Engineer: The target is a PsbP C-terminal domain-containing protein from an Elusimicrobiota bacterium, possibly just one domain of it: MKLLAILLALAAPGAWAQDDFKGYVPPSERFSCEAPADWSAFEEEEPSGSAVHFLGPEDPSGAYRAGIDVHFVDSGRPGYVPAKTAIENLRRSEKLSQRQSTPVKRFAIGKGLARIFEVWEKRSVPGERSPSVAVALHHFVAVVESGEDYFVVRLSSAEEQYVDFRKVFVRFLKSFRAKG

The starting design is a 94-residue minibinder: MEELFQLVRKAAAKGKSDEEILLMVLYRLDQAGKLTSSQIKKVLVFVAEFLERMREAGVDWEEDAEEIRREFMRELKRYAKEQGIDPSKVTIPL

The predicted pose of the binder on its target:
Amino acid sequence: MKLLAILLALAAPGAWAQDDFKGYVPPSERFSCEAPADWSAFEEEEPSGSAVHFLGPEDPSGAYRAGIDVHFVDSGRPGYVPAKTAIENLRRSEKLSQRQSTPVKRFAIGKGLARIFEVWEKRSVPGERSPSVAVALHHFVAVVESGEDYFVVRLSSAEEQYVDFRKVFVRFLKSFRAKG
Amino acid sequence: MEELFQLVRKAAAKGKSDEEILLMVLYRLDQAGKLTSSQIKKVLVFVAEFLERMREAGVDWEEDAEEIRREFMRELKRYAKEQGIDPSKVTIPL
């Protein structure tokens, strides 16, 4: 696949596990951070504000692509919910996905604090010639308040890769700076 | 399929690069979880080639939107069937 090979070639070969990070500021300039140099990123508008998506690698089976999402929640938008409500919604148990979460803890980011927690859930993924299979997912969530606005920053990974990507995410969080 | 077209159209109309549009499509297809990795790659090839064709034809993504939509929907449905992909699964979340 010529064009797909071009897409894969444009992703920097992550030849080194040397923590090669680069600075990133989205077009909106709502935050700055450092992220793995070979992860691609884009920003989009959404009803609650905006989001930036950092796309990492697929797991070895190709069933799931690891990533970091940064959602900016603008208190001036219709349908705004406070950060506490967003955290409760994100932590809610769900039987169909077998979703479970940890209690909320605090984590230092710059001169402020974030509320952090982890979430497990299962996702059905299709098979081309077989029934759907469940993939165990593990998320690490940080909520960073900025006045009435807030960011929801989330790592999502297949369980088998989580330990490695958790390290990436902790470094990402330590570099995260809300602007304004 | 309609949601996918609207994602591509809006991004192209805003002048996003082909690379950024393909990243947006990749993210959304992954998020939807309806296609395998192999099938997603095939859809990405289609979108890349479609974007190139539209650029070569000099289309206006706002003024020509309905004509482009008809072409996109017809060609993607045909392509999906040729690749063994259920067209109803070529979808993204809102």

Where does it sit?

Analyst: The site includes target strands carrying F42, E44, H53, L55, R65 and R123, loops carrying E58, P126 and E128, and a helical stretch from L3 to A11. The binder lays helix 2 across the strands, while the following loop and helix 3 reach the target's loops and helix. These structures and binding effects may be plausible, but all are computed rather than measured.

Engineer: What does S38T do, near the start of the binder's helix 3?

Analyst: Computed binding goes up, and this becomes the current lead. S38 only grazes target E128, whereas T38 hydrogen-bonds to it. Threonine keeps the hydroxyl and adds a methyl group, which may hold that hydroxyl facing the carboxylate.

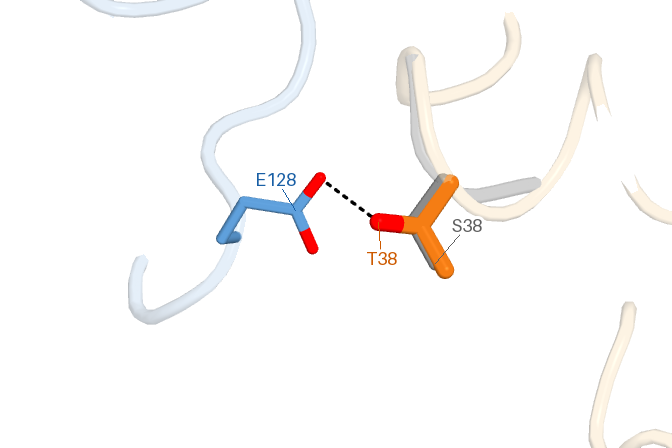
S38T beside target E128, with the old side chain in gray, the new one in orange and the target in blue. Each close-up shows one of several predicted models, with close polar atoms joined by dashes; the discussion ignores those that don't recur across predictions.

Engineer: And K41H, a turn further along that helix?

Analyst: It ranks lower than the current lead, so K41 stays. The lysine brushes target E58, while histidine rests against target L7. Giving up a flexible, positive side chain near an acidic residue may cost more than the new packing returns.

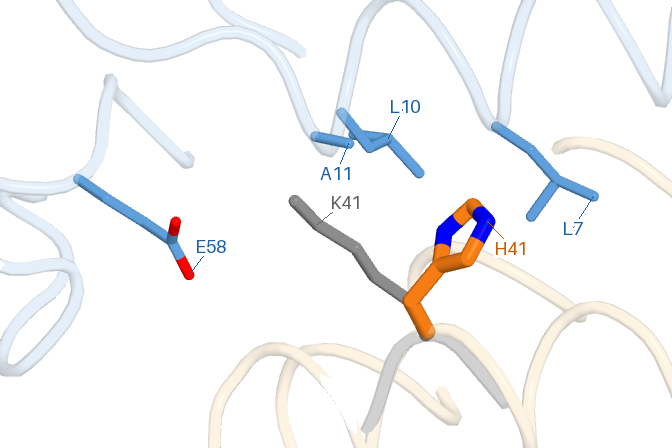
K41H with target L7, L10, A11 and E58.

Engineer: How does M24F in helix 2 fare?

Analyst: It is predicted to be severely damaging and is dropped. M24 packs against target F42, but the variant cannot be placed reliably on the target, so its contacts are unknown. A rigid ring may fit poorly where methionine can bend.

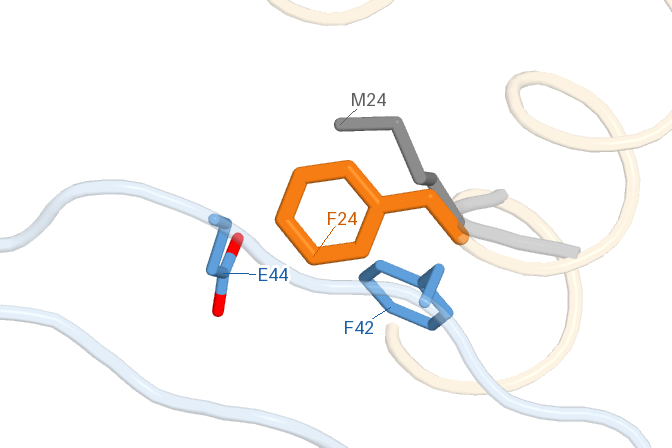
M24F laid onto the earlier design's pose, with target F42 and E44.

Engineer: What about D30E together with Q39E?

Analyst: The pair scores above the current lead, and both mutations are carried forward. In helix 2, E30 keeps the aspartate's salt bridge with target R65 and backbone hydrogen bond to target R123. The longer side chain also packs against R65, though it approaches the like charge of target E58. Position 39 in helix 3 has no lasting target contact either way. Extra reach at 30 is a plausible cause, but the trial doesn't separate the two.

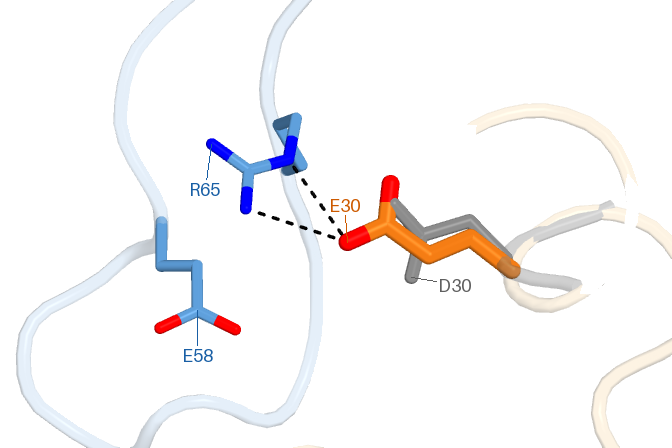
D30E with target E58 and R65.

Engineer: What happens when E30Q removes that charge?

Analyst: The modelled interaction gets weaker, so E30 remains. Glutamine still lies against target R65 and keeps the backbone bond to R123, but the salt bridge goes. That attraction seems to outweigh any repulsion from target E58.

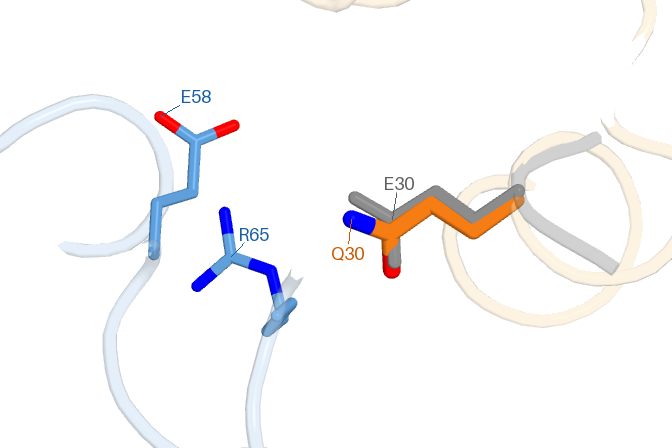
E30Q with target E58 and R65.

Engineer: How about K34W in the binder's loop, with S37D in helix 3?

Analyst: Computed binding goes down sharply, and neither is kept. Position 34 only skims target P126 as either residue. S37 hydrogen-bonds to target E58, whereas D37 puts a negative charge near both E58 and E128, despite making a backbone hydrogen bond to E128. Repulsion is a likely explanation, though the tryptophan may contribute.

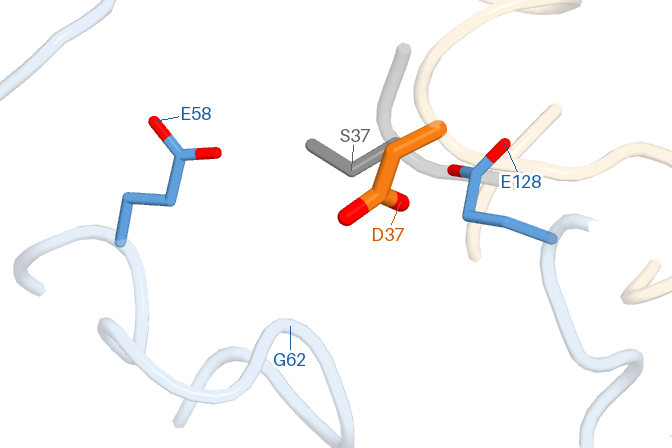
S37D with target E58, G62 and E128.

Engineer: What does M54K do, further down helix 3?

Analyst: It is predicted to be advantageous and joins the current lead. Neither methionine nor lysine makes a consistent target contact here. Elsewhere, binder K41 now packs against target A11, which might reflect a small shift of the helix, but the contacts don't really explain the gain.

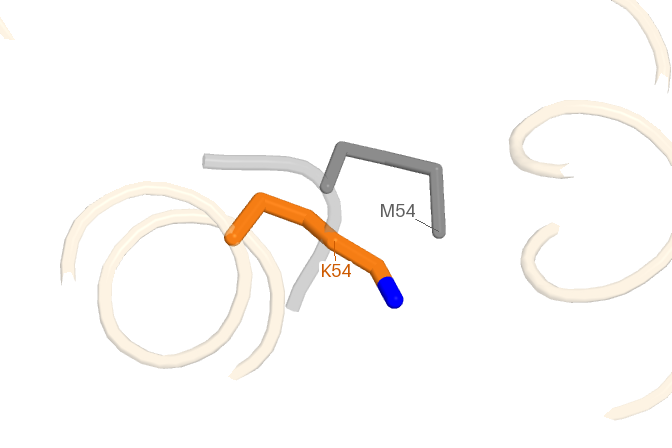
M54K, with no target residue close enough to be drawn.

Engineer: And S37Y on its own?

Analyst: That scores below the current lead, so serine stays. Its hydrogen bond to target E58 gives way to glancing contacts with E58, G62, R65 and E128. Packing on the target's helix also shifts: binder L22 and V45 lose L7 and L4, while binder L26 and A48 gain L10 and L3. The ring may be too bulky to put its hydroxyl where serine does.

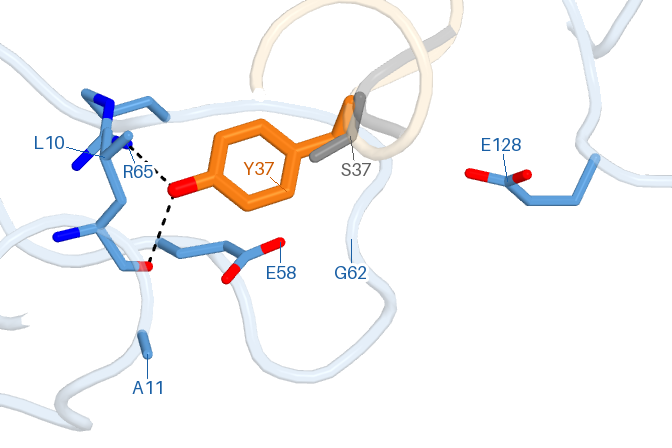
S37Y with target L10, A11, E58, G62, R65 and E128.

Engineer: Back in the loop, what does K34R do?

Analyst: It is predicted to be tolerated, ranking about level, and the current lead keeps K34. Both side chains are positive and scarcely reach target P126. Binder A48 picks up a contact with target L3, without evident benefit.

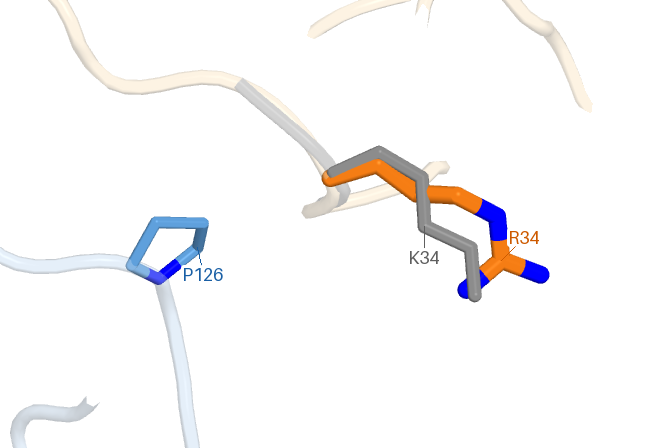
K34R beside target P126.

Engineer: How does L44N in helix 3 compare?

Analyst: It ranks far lower and is discarded. L44 packs against target L7, while asparagine finds no stable partner. Binder L22 also loses L7, and binder L26 loses target L55. A polar amide suits this greasy surface poorly, and it probably loosens the neighbouring packing too.

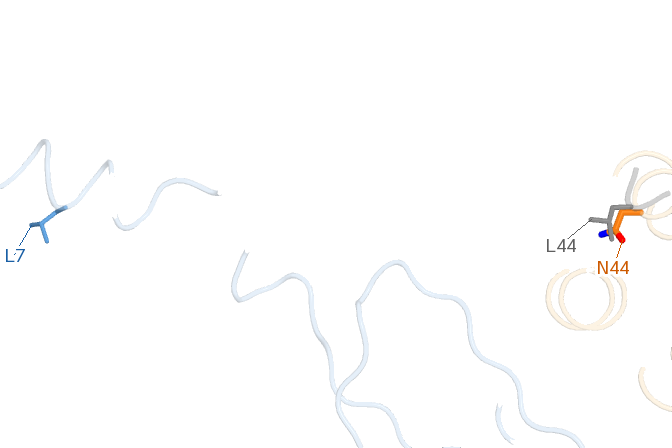
L44N beside target L7.

Engineer: What comes of combining E30Y and K34I?

Analyst: Computed binding goes down, and the current lead stands. Y30 hydrogen-bonds to target E58 and retains the R65 packing and R123 backbone bond, but it cannot form the salt bridge. I34, like lysine, hardly meets target P126. The missing charge fits the E30Q result, although this trial cannot divide the blame.

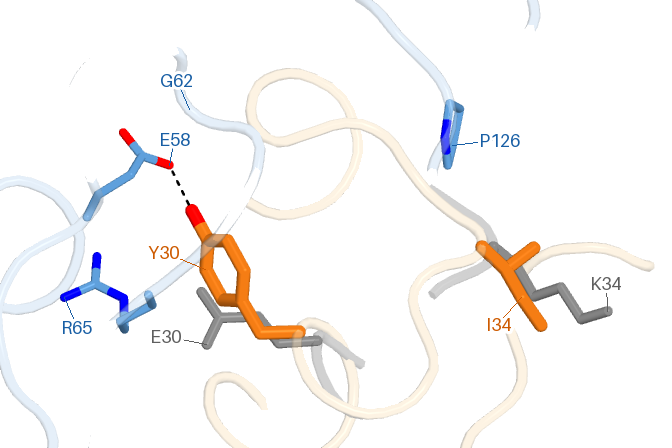
E30Y and K34I with target E58, G62, R65 and P126.

Engineer: And L94Q, at the binder's C-terminus?

Analyst: The modelled interaction is essentially unchanged, and the mutation isn't adopted. Neither residue holds a contact with the target, which may be why swapping a hydrophobic side chain for a polar one matters little here.

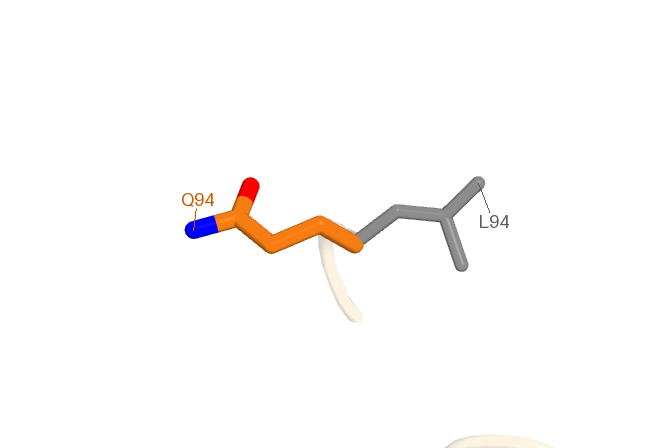
L94Q, with no target residue near enough to be shown.

Engineer: What does M24W do in helix 2?

Analyst: It is predicted to be damaging, so M24 is retained. Tryptophan keeps the packing on target F42 and adds a hydrogen bond to target E44, but binder V45 loses target L4. Both rings tried here do worse than methionine, suggesting that flexibility helps. Size alone can't be the reason, since the larger ring does less harm, perhaps thanks to that hydrogen bond.

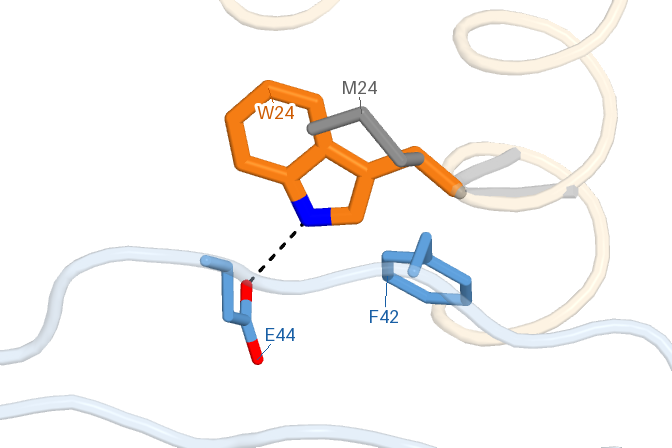
M24W with target F42 and E44.

Engineer: What about T36G in the loop, along with the reversal T38S?

Analyst: The variant ranks lower, and both threonines stay. T36 packs against target P126 and E128 and hydrogen-bonds to E128, while glycine merely brushes P126. S38 keeps the backbone bond to E128 but loses the side-chain one, and binder V45 comes off target L4. A looser hold on E128 probably matters, though each mutation's share is unknown.

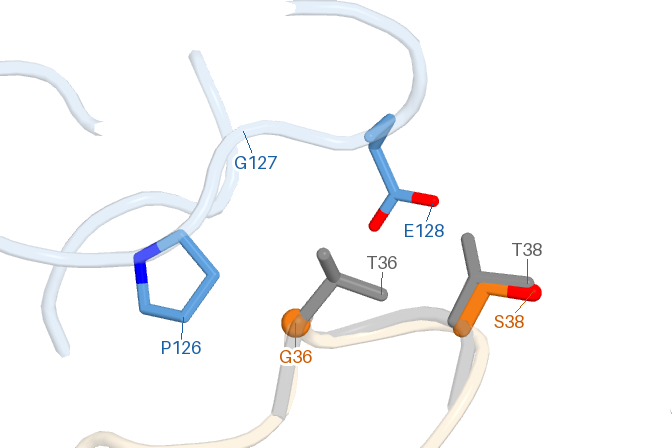
T36G and T38S with target P126, G127 and E128.

Engineer: How does E30Q behave now that the current lead carries M54K?

Analyst: Again the modelled interaction gets weaker, and glutamate stays. This time Q30 hydrogen-bonds to target R65, besides keeping the packing and the R123 backbone bond. Binder V45 moves from target L4 to L7, and binder A48 gains L3. Apparently a neutral hydrogen bond doesn't replace the salt bridge.

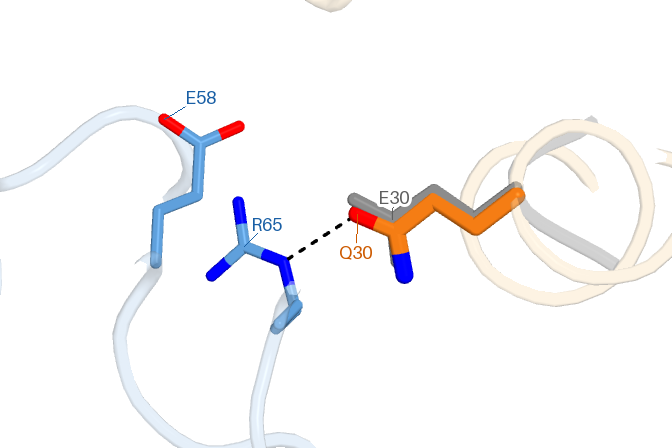
E30Q beside target E58 and R65.

Engineer: What is the effect of Y27D in helix 2?

Analyst: It scores far below the current lead and is set aside. Y27 lies against target F42, H53 and L55 and hydrogen-bonds to H53. With aspartate, no trustworthy arrangement of the complex emerges. Presumably a short, charged side chain cannot cover this largely hydrophobic patch and is costly to bury there.

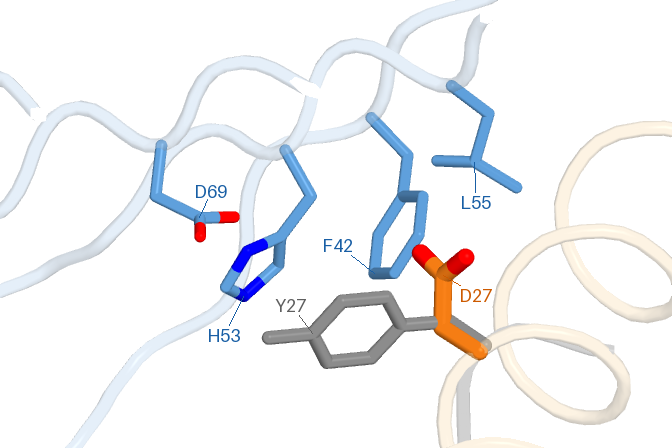
Y27D laid onto the earlier design's pose, with target F42, H53, L55 and D69.

Engineer: And E19G with E30S, both in helix 2?

Analyst: Together they are predicted to be damaging, and neither is taken up. E19 packs against target I6, whereas glycine only grazes L3 and I6 and may destabilize the binder's helix. S30 keeps the backbone bond to target R123 but loses R65 entirely. Binder L26 and A48 gain target L10 and L3, while V45 loses L4. Either mutation could account for the decline.

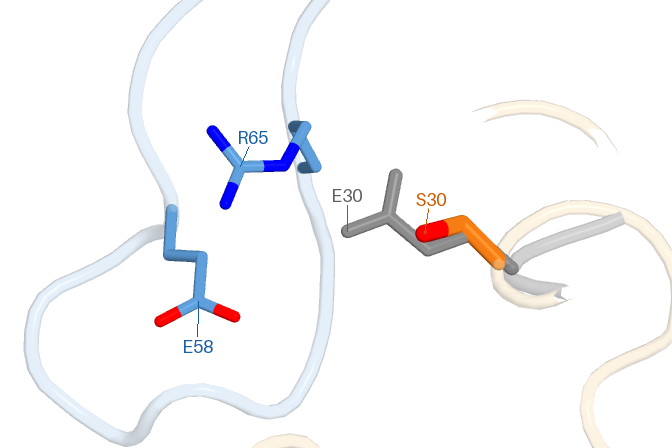
E30S with target E58 and R65.

Engineer: Which design is best overall?

Analyst: The one carrying S38T, D30E, Q39E and M54K, which ranks far higher than the start and has a confidently predicted interface: MEELFQLVRKAAAKGKSDEEILLMVLYRLEQAGKLTSTEIKKVLVFVAEFLERKREAGVDWEEDAEEIRREFMRELKRYAKEQGIDPSKVTIPL

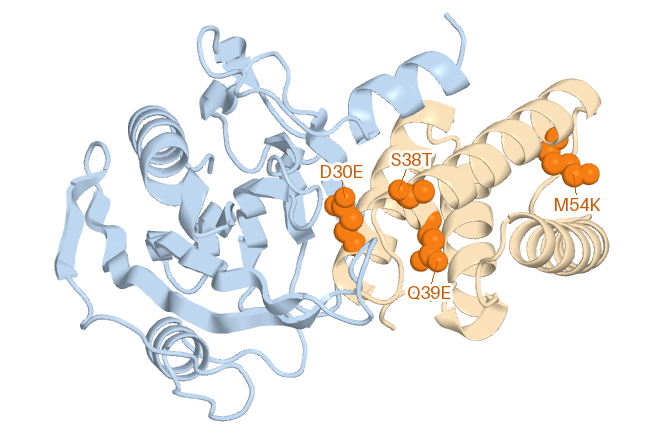
The final complex, with the target in pale blue, the binder in pale orange and the side chains that differ from the start as orange spheres.

Engineer: So what does this target want from a binder?

Analyst: The predictions favor hydrophobic packing bordered by well-matched polar groups. On the binder's helix 2, that means an aromatic Y27 over target F42, H53 and L55, a flexible M24 against F42, and a long acidic side chain at 30 to pair with target R65. On helix 3, it means a hydrophobic L44 against target L7, and lysine over histidine at 41. Small hydroxyl-bearing side chains suit the target's acidic loops, with binder S37 meeting E58, and T36 and T38 meeting E128. Binder K54 is favored for reasons that remain unclear, while positions 34 and 94 accept the single changes tried.

The predictions argue against rings at binder position 24, a neutral residue at 30, bulk or probably negative charge at 37, and short polar or charged replacements at 27 and 44. A new contact is not enough by itself, as H41 and W24 each make one and still lower computed binding.